# Reading an antibody interface with a DUF3847 domain-containing protein

The target is a DUF3847 domain-containing protein from Eubacterium ventriosum.

Target sequence: MTKQLTDENNLKQIRKIEILKKRKRRLEKALIRKYKEQKLANSKLENQRLKSQNSLNFNARKGVACRKTANIIKNETMITRIEKRLSNLKDRK

Starting antibody Fv, with heavy (H:) and light (L:) chains each numbered sequentially: VH: EVQLQQSGAELVRPGASVKLSCKASGYTFTVLFMHWVKQTPVHGLEWIGAISTYDGDTVYNQKFKGKATLTADISSTTAYMELRSLTSEDSAVYFCISGFLYKGFQYWGQGTTLTVSS VL: DIVMTQSPSSLAVSAGEKVTLSCKSSQSLLFSGVNLNALAWYQQKPGLSPTLLIYWASTRHSGVPDRFTGSGSGTDFTLTITSVQAEDLAVYYCKQHFNGPTFGGGTKLEIK

In silico complex, binder last:
């Protein structure tokens, strides 16, 4: 009974780790897409700056670029939290 | 466990080029940027640039444009920095660093010492 | 370029003392959309590579002892080490990542 409970706990821990790794991979793929979106937004903002810095279009593109940066930071934070949870689970040797 | 293993120390003559390597393991190579940093007693730590290992796109510190070229090979999970037209000013310890764009420099290689001497 | 200024350039203290290291930036490091400051602290022990101590100005990296505390916002940042240990002998660097990263000149901490 004690050995069977220990084996069940080990299987639960393995399943938790697999779920977290899967979520991490999804967030990593999303992060790559967000980096590309930020690069595009920054390029459009720079092109608009060269045309006019005082237009409503410049301010709107600055807003888009700021939001892309915030989304990247949030995504990086979520991956970091998952990495910390994975590290804590593995430390239970 | 994340590891960045850099190539060994280099002794080169002025005017030559050198290609430094950084072998990554223990993480998904294409997710993190690879950064390079120069360390000297005079200037401290200086960021050279970064490469997106996913698509090979690069960003350089203006000071190092024309001096450094960053590349990466996904199949070998290895990043490279080539330094051209070497002078004694290029003598330094060079670090490769793997990290997110905004969380900071998470994983550092052990450093490669480059000595440029006649 | 954002200029990062650290002070003091060096100091020596006895084990168990509290030390405070200053880092000032030439412009604000605040990402207002997420209310986070793009500042990190690194420790470089003699002969070794730097290691990440603090990111987002005040978040301790995994495995960093509680005696290391980052604080500040905008342009003025502080690293505090309570009860300094012998193994804290290092140069401490701040670095901004609001745009192209730049480092401070470092503060060398020696233990008497």
């Amino acid at each position: 009974m004690t050995k069977q409970l220990t084996d069940e706990n080990n299987l639960k821990q393995i399943r938790k780790i697999e779920i977290l790794k899967k979520r991490k991979r999804r967030l990593e793929k999303a992060l790559i897409r967000k980096y590309k979106e930020q690069k595009l937004a920054n390029s459009k903002l720079e092109n608009q700056r060269l045309k006019s810095q005082n237009s409503l279009n410049f301010n709107a593109r600055k807003g888009v670029a700021c939001r892309k940066t915030a989304n990247i930071i949030k995504n990086e934070t979520m991956i970091t939290r998952i990495e910390k949870r994975l590290s804590n689970l593995k430390d239970r040797k | 466990e994340v590891q960045l293993q850099q190539s060994g120390a280099e002794l080169v003559r002025p005017g030559a080029s050198v290609k430094l390597s950084c072998k990554a393991s223990g993480y998904t190579f294409t997710v993190l940027f690879m950064h390079w940093v120069k360390q000297t007693p005079v200037h401290g730590l200086e960021w050279i640039g970064a490469i997106s290992t996913y698509d090979g796109d690069t960003v350089y510190n203006q000071k190092f444009k024309g001096k450094a070229t960053l590349t990466a090979d996904i199949s070998s999970t290895t990043a490279y920095m080539e330094l051209r037209s070497l002078t004694s000013e290029d003598s330094a310890v060079y670090f490769c660093i793997s990290g997110f764009l905004y969380k900071g420099f998470q994983y550092w290689g052990q450093g490669t010492t480059l000595t440029v001497s006649s | 370029d954002i200029v990062m200024t650290q002070s003091p350039s060096s100091l020596a203290v006895s084990a168990g003392e509290k030390v405070t290291l200053s880092c000032k930036s030439s412009q604000s490091l605040l990402f207002s959309g997420v209310n986070l400051n793009a500042l990190a602290w690194y420790q470089q022990k003699p002969g070794l590579s730097p290691t990440l101590l603090i990111y987002w100005a005040s978040t301790r990296h995994s495995g960093v002892p509680d005696r290391f505390t980052g604080s500040g916002s905008g342009t003025d940042f502080t690293l505090t080490i309570t009860s300094v240990q012998a193994e804290d002998l290092a140069v401490y660097y701040c670095k901004q990542h609001f745009n192209g990263p730049t480092f401070g000149g470092g503060t060398k901490l020696e233990i008497k």

All structures and binding effects here come from computation, not measurement.

## CDR-H2 and CDR-L1

The first variant makes the swap H:S52Q in CDR-H2, where the serine has no consistent contact with the target. With H:S52Q, the modelled complex seems more tightly bound, and this becomes the running best.

The glutamine rests against target Y35 (target residues carry no prefix). Elsewhere, H:D57 now lies against its salt-bridge partner K39, and H:L101 gains a backbone hydrogen bond to Y35. The longer side chain probably spans a gap that serine cannot.

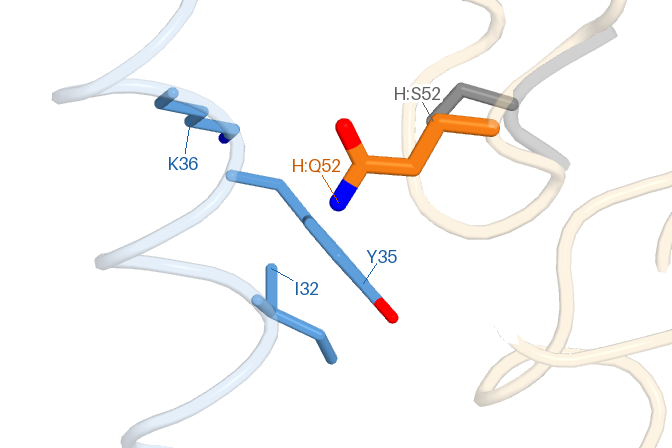
H:S52Q, with the old side chain in gray, the new one in orange, and target I32, Y35 and K36 in blue. Throughout, dashed lines are the polar contacts of just the one model drawn; only those that persist from model to model count as bonds in the text.

The swap L:F31Y adds a hydroxyl to a CDR-L1 ring that sits against T69 and I73. It is predicted to leave binding essentially unchanged, and is not kept.

The tyrosine makes no lasting contact, while H:T28 gains a hydrogen bond to E28, H:Q52 a hydrogen bond to K39, and H:D55 a salt bridge with K39. These heavy-chain gains may offset the light-chain loss.

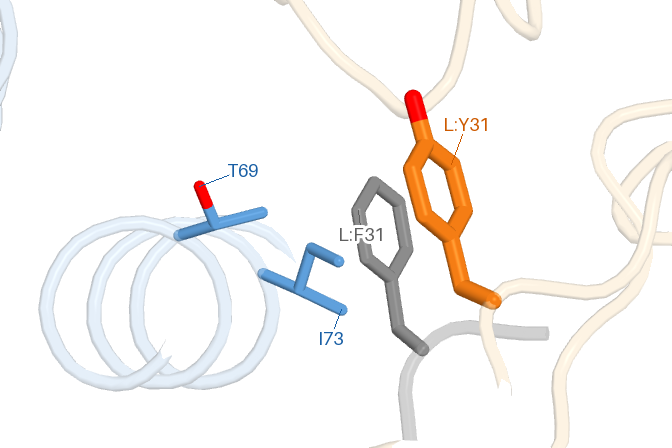
L:F31Y beside target T69 and I73.

## CDR-H3 and the neighboring loops

In CDR-H3, H:F100W enlarges a phenylalanine that nestles against L31, E76 and I79. For the binder carrying H:F100W, predicted association is disfavored relative to the running best, so phenylalanine stays.

Tryptophan keeps those partners and also reaches E28. Touching more of the target does not guarantee a better fit, and the bulkier indole may sit less comfortably here.

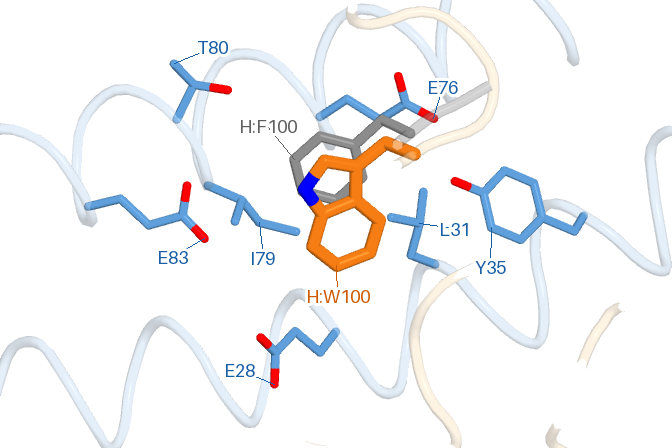
H:F100W among target residues including E28, L31, E76 and I79.

Next door, H:L101W replaces a leucine that leans on Y35 and makes backbone hydrogen bonds to Y35 and E76. Upon this swap, the complex is expected to form about as readily, and leucine is retained.

Tryptophan makes the same contacts. The position appears to have room for a large hydrophobic group without rewarding the extra size.

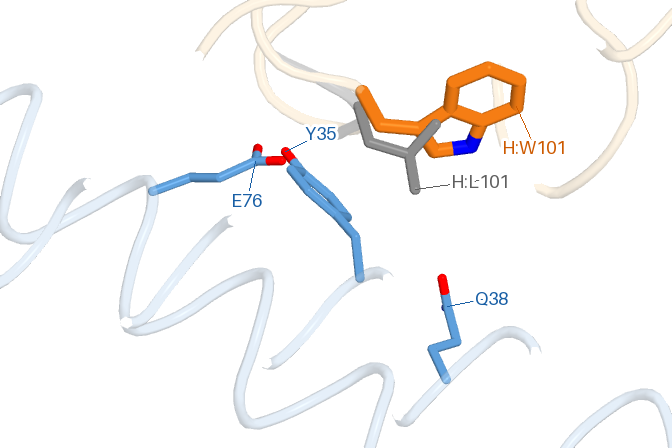
H:L101W with target Y35, Q38 and E76.

Back in CDR-H2, H:D57W removes an aspartate that lies against K39 and pairs with its positive charge. After H:D57W, the binder shows rough parity in predicted affinity with the running best, which stands.

The indole still contacts K39, but cannot form the salt bridge. H:D55 takes up that role, H:Q52 hydrogen-bonds to K39, and H:Y54 to K36. A loop with several polar groups near one lysine can plausibly compensate for losing one of them.

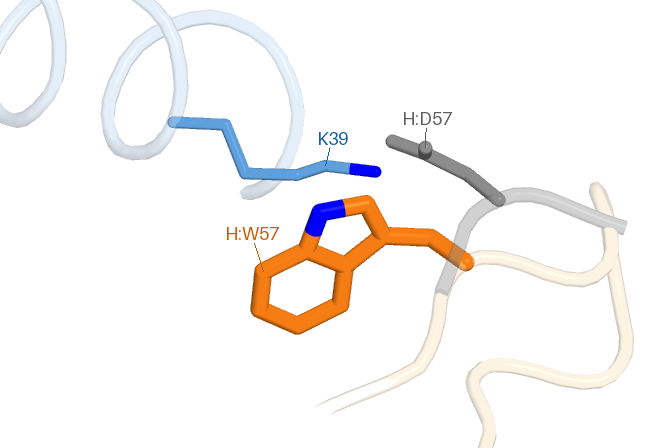
H:D57W next to target K39.

The next variant combines H:D57Q, H:Y102R and H:K103Y. H:D57 pairs with K39. In CDR-H3, H:Y102 lies across T69, I72, I73 and E76 and hydrogen-bonds to Q38, H:K103 rests on T80, and both make backbone hydrogen bonds to E76. Our model estimates that these swaps greatly diminish binding, and they are dropped.

H:Q57 hydrogen-bonds to K39. H:R102 holds on to E76 and bonds to T77, but gives up Q38, T69, I72 and I73. H:Y103 only grazes T80 and loses its bond to E76. H:L101 also leaves Y35 for I72, and new contacts from H:T28 to E28 and L:F31 to C66 do not rescue the design. A flexible, charged arginine is probably a poor cover for two isoleucines, although its share of the loss is not isolated.

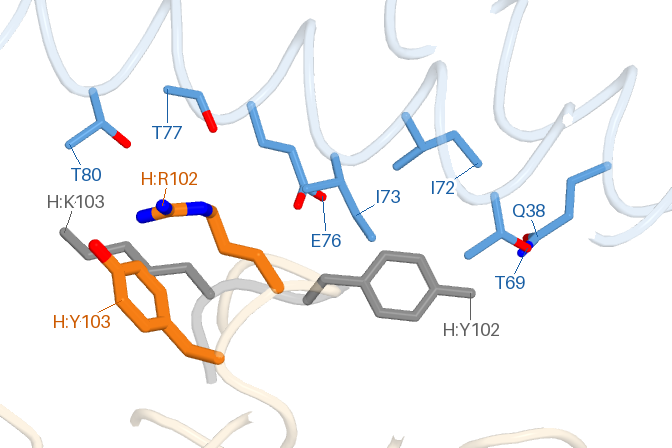
H:Y102R and H:K103Y with target Q38, T69, I72, I73, E76, T77 and T80.

Another variant joins H:F33L in CDR-H1 with H:T58N and H:V59T in CDR-H2. H:F33 sits against Y35, H:T58 just brushes K39, and H:V59 has no regular partner on the target. With these swaps, the modelled complex seems about as tightly bound, and none is carried forward.

H:L33 still meets Y35, H:N58 makes a backbone hydrogen bond to K39, and H:T59 skims the same lysine. An aromatic ring at H:33 thus seems dispensable, at least in this company.

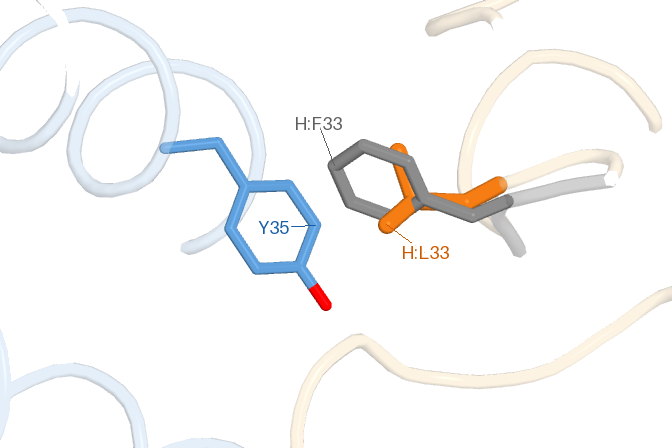
H:F33L beside target Y35.

The swaps H:F100M, H:K103T and L:F31S come together. H:F100 contacts L31, E76 and I79; H:K103 touches T80 and bonds to E76 through its backbone; and L:F31 covers T69 and I73. The combination is predicted to weaken binding and is set aside.

H:M100 retains the phenylalanine's partners, and H:T103 keeps the backbone bond while leaning on E76 instead of T80. L:S31 no longer engages the target. Removing two rings likely reduces the buried hydrophobic surface, but no single swap can be blamed.

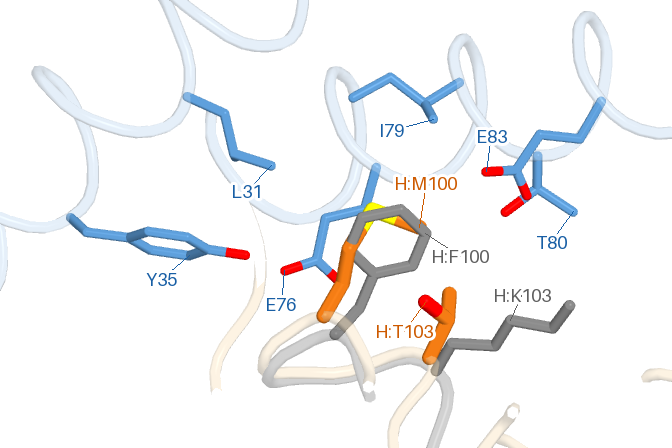
H:F100M and H:K103T near target L31, E76, I79 and T80.

The following variant carries H:Y54I, H:K103G and L:F31Y. In CDR-H2, H:Y54 lies against I32, while H:K103 engages E76 and T80, and L:F31 meets T69 and I73. For the binder carrying these swaps, predicted association is favored over the running best. All three join H:S52Q in the new running best.

H:I54 keeps the hydrophobic contact with I32, and L:Y31 this time stays on T69 and I73. H:G103 gives up T80 but preserves the backbone bond to E76, which needs no side chain. K39 gains a hydrogen bond from H:Q52 and a salt bridge with H:D55. The smaller heavy-chain residues may let their loops settle more closely. L:F31Y made little difference alone, so the gain presumably involves one or both of the other swaps.

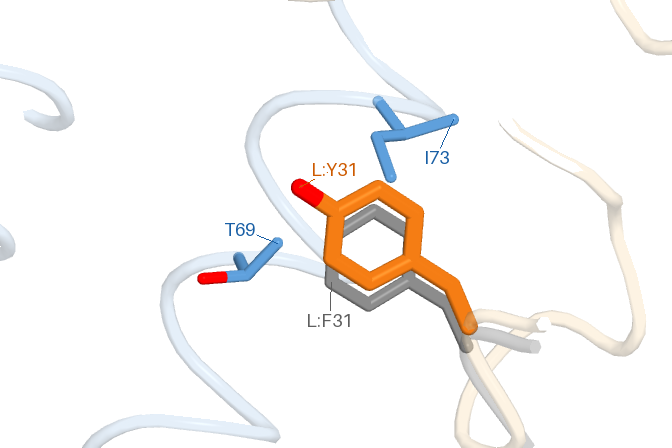
L:F31Y with target T69 and I73.

## CDR-L3, CDR-L2 and the heavy-chain loops

In CDR-L3, L:H97Y changes a histidine that does not reliably reach the target. Upon L:H97Y, the complex is predicted to form about as readily, and histidine stays.

Tyrosine finds no partner either. The backbone bond from H:G103 to E76 disappears, which suggests that this particular bond is not decisive alone.

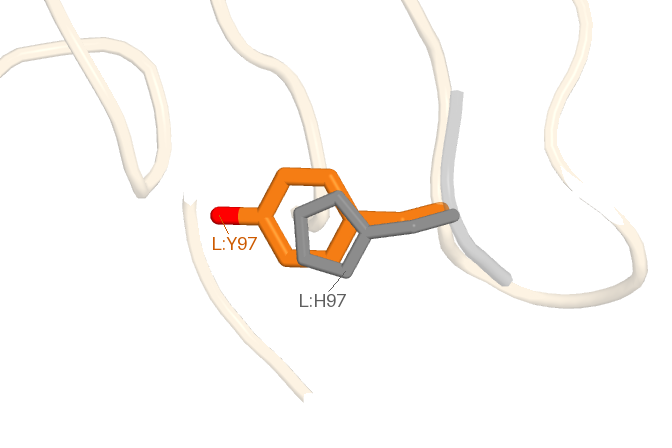
L:H97Y, with no target residue near enough to draw.

Next come H:D57Y, H:Y102V and H:G103S. H:D57 forms a salt bridge with K39, H:Y102 spans Q38, T69, I72, I73 and E76, and H:G103 offers its backbone to E76. After these swaps, the binder shows a loss in predicted affinity, and the running best holds.

H:Y57 lies against K39 without pairing charges. H:V102 keeps I72, I73 and the backbone bond to E76, but misses Q38 and T69. H:S103 adds a hydrogen bond and close contact with E76, and L:Y55 reaches T80. Since an aromatic residue at H:57 is tolerated in an earlier variant, valine's short reach is a reasonable suspect, though serine may contribute.

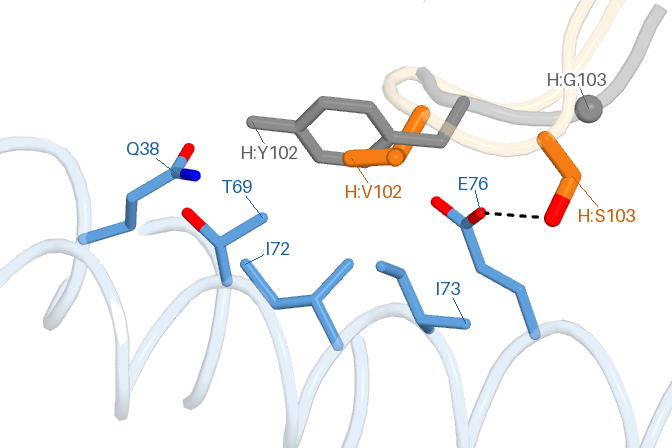
H:Y102V and H:G103S with target Q38, T69, I72, I73 and E76.

A further variant combines H:T30H in CDR-H1 with H:L101S and H:Y107N in CDR-H3. H:T30 and H:Y107 make only glancing contact with I32 and E83, respectively, whereas H:L101 rests on Y35 and has backbone bonds to Y35 and E76. Our model estimates that the set sharply diminishes binding, and it is discarded.

H:H30 still grazes I32, H:S101 keeps the leucine's partners, and H:N107 loses touch with E83. These small contact changes do not explain so large a drop. Serine may bury less of Y35, or H:Y107 may help support the loop.

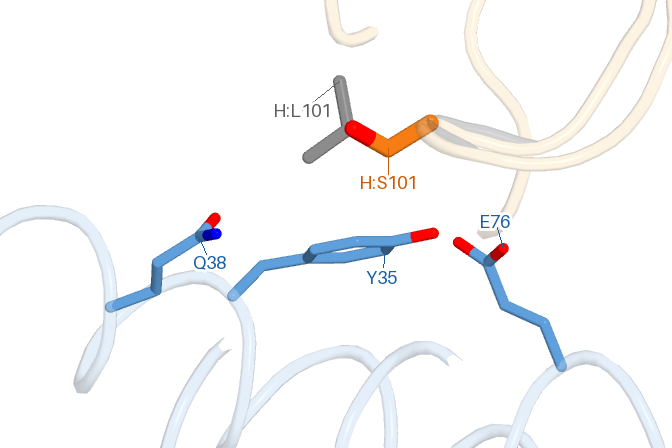
H:L101S beside target Y35, Q38 and E76.

The swaps H:F33Y, H:G103K and H:Y107L alter the ring against Y35, the glycine bonded to E76 and the tyrosine at the edge of E83. With these three, the modelled complex seems much more loosely bound, and none is kept.

H:Y33 still meets Y35, H:K103 keeps the backbone bond and regains T80, and H:L107 does not hold E83. Again the contacts offer little explanation. Both variants that replace H:Y107 fare very poorly, hinting at a structural role, but each includes other swaps.

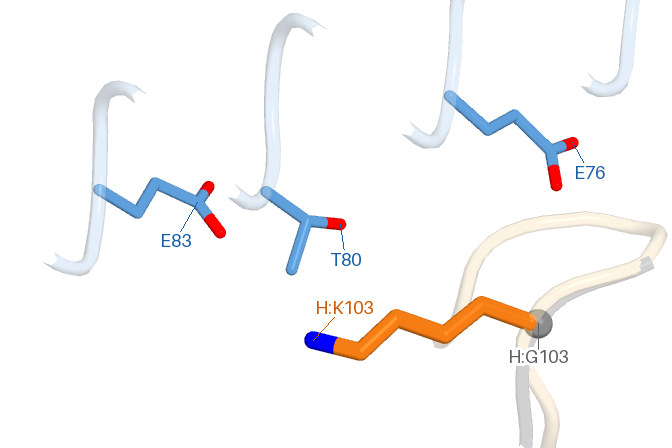
H:G103K with target E76, T80 and E83.

In CDR-L2, L:H61Y replaces a histidine with no settled target contact. The swap leaves predicted binding about the same and is not adopted.

Tyrosine also stays clear of the target, so its larger ring presumably has nothing to add.

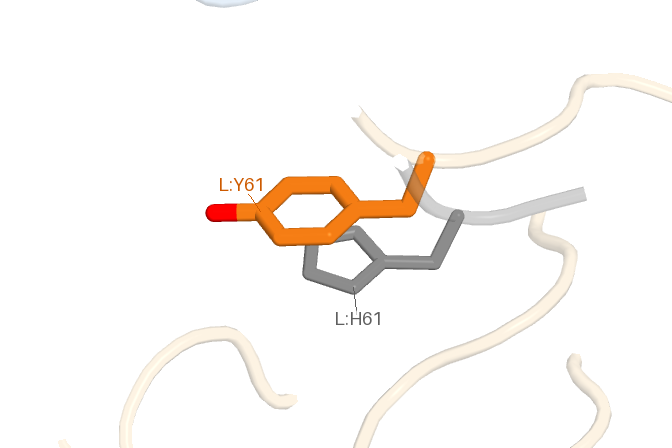
L:H61Y, with no target residue within drawing range.

Within CDR-H3, one variant makes H:F100L, H:L101I and H:G103L. H:F100 sits against L31, E76 and I79, H:L101 lies on Y35 with backbone bonds to Y35 and E76, and H:G103 bonds to E76. For the binder carrying these swaps, computed association is strongly disfavored relative to the running best, which remains in place.

H:L100 keeps E76 and I79 but loses L31. H:I101 still touches Y35, though without the hydrogen bond to it. H:L103 presses against E76 and T80 and loses its backbone bond. All three new residues are hydrophobic, so shape seems to matter too: altered branching and bulk may together shift the loop's backbone.

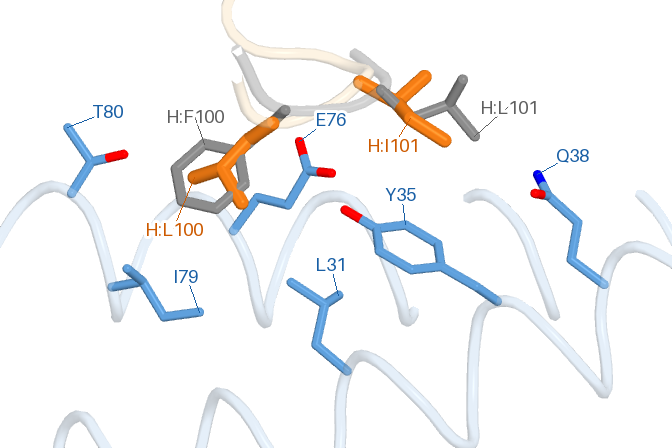
H:F100L and H:L101I among target L31, Y35, Q38, E76, I79 and T80.

The swaps H:L32I, H:Q52N and H:F100G span the three heavy-chain loops. H:L32 has no persistent target contact, H:Q52 hydrogen-bonds to K39, and H:F100 meets L31, E76 and I79. Upon these swaps, the complex is expected to form far less readily, and they are rejected.

The prediction cannot place this binder reliably, so its new contacts are unknown. Glycine removes the whole side chain at H:100 and could loosen the loop, a plausible cause that cannot be separated from the other two changes.

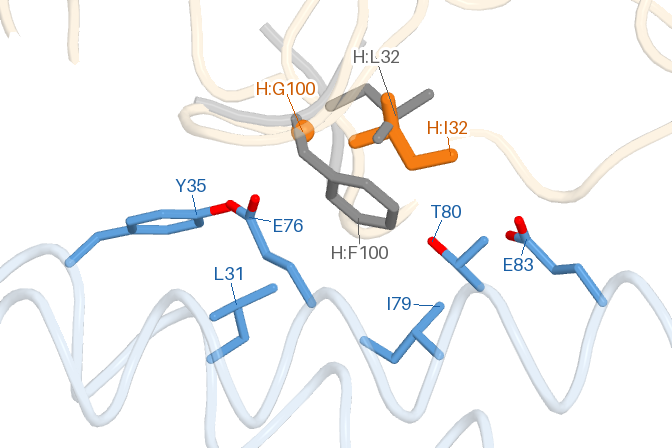
H:F100G and H:L32I with target residues including L31, Y35, E76 and I79.

In CDR-L3, L:F98Y adds a hydroxyl to a ring that has no stable partner on the target. After L:F98Y, predicted affinity is roughly level with the running best, and phenylalanine stays.

The tyrosine likewise makes no regular contact, probably because no target group is well placed for its hydroxyl.

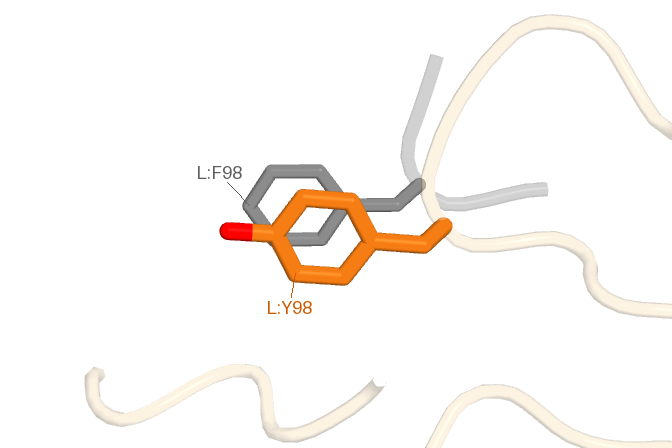
L:F98Y, with no target residue close enough to show.

Three aromatic swaps, H:F100W, H:Y102F and L:Y31F, arrive together. H:F100 contacts L31, E76 and I79; H:Y102 bonds to Q38 and covers T69, I72, I73 and E76; and L:Y31 lies on T69 and I73. Our model estimates that the combination diminishes binding, so it is not carried forward.

H:W100 adds a hydrogen bond to T80, and L:F31 keeps the same partners. H:F102 retains T69, I72, I73 and the backbone bond to E76, but lacks the hydroxyl for Q38. H:L101 also loses its backbone bond to Y35. H:F100W is unfavorable alone in an earlier variant and likely contributes here, leaving the cost of the missing hydroxyls uncertain.

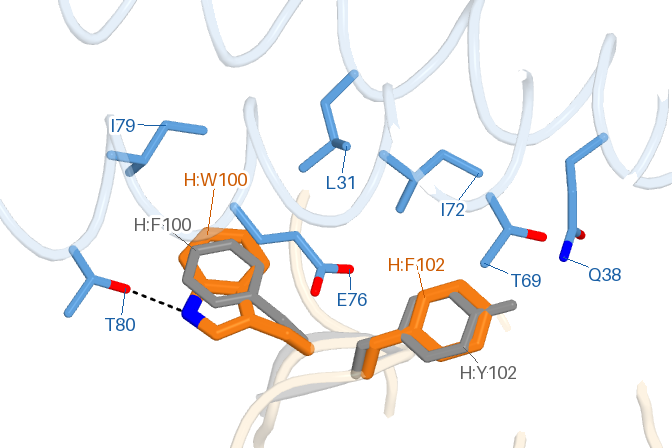
H:Y102F and H:F100W with target L31, Q38, T69, I72, E76, I79 and T80.

## The interface as a whole

The overall best design carries H:S52Q, H:Y54I, H:K103G and L:F31Y. It is predicted to bind far better than the starting antibody, and its interface is modelled with confidence.

Final sequence: VH: EVQLQQSGAELVRPGASVKLSCKASGYTFTVLFMHWVKQTPVHGLEWIGAIQTIDGDTVYNQKFKGKATLTADISSTTAYMELRSLTSEDSAVYFCISGFLYGGFQYWGQGTTLTVSS VL: DIVMTQSPSSLAVSAGEKVTLSCKSSQSLLYSGVNLNALAWYQQKPGLSPTLLIYWASTRHSGVPDRFTGSGSGTDFTLTITSVQAEDLAVYYCKQHFNGPTFGGGTKLEIK

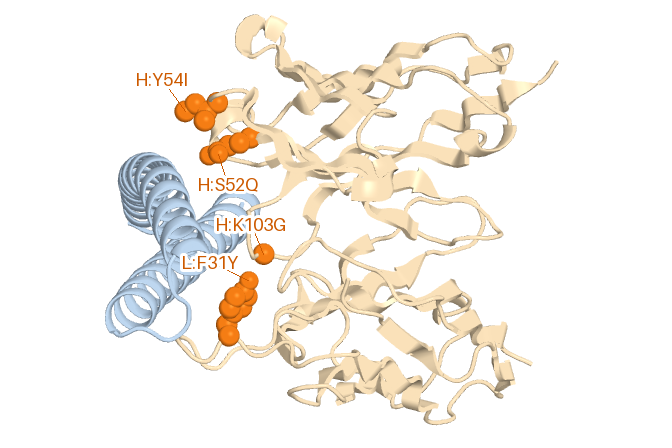
The whole final complex, with the target in pale blue, the binder in pale orange, and side chains that differ from the start as orange spheres.

The predictions favor a CDR-H3 that fits hydrophobic side chains against the target's helices while presenting its backbone to E76. That means phenylalanine at H:100 against L31 and I79, a sizeable hydrophobic residue such as leucine at H:101 against Y35, and tyrosine at H:102, whose ring covers T69, I72 and I73 while its hydroxyl reaches Q38. Glycine suits H:103, although its benefit is seen only in combination.

Around that core, the favored design places hydrophobic residues at H:33 and H:54 against Y35 and I32, and gathers L:Y31, L:V34 and L:W56 around I73. K39 is met by glutamine at H:52, the one swap that improves predicted binding alone, and by aspartates at H:55 and H:57, the latter replaceable.

The predictions argue against tryptophan at H:100. With less certainty, because the swaps come in groups, they also argue against shrinking H:F100, putting a small polar residue at H:101, adding bulk at H:103, or replacing H:Y102 or H:Y107. Tyrosines at L:61, L:97 and L:98, which do not engage the target, bring no predicted gain.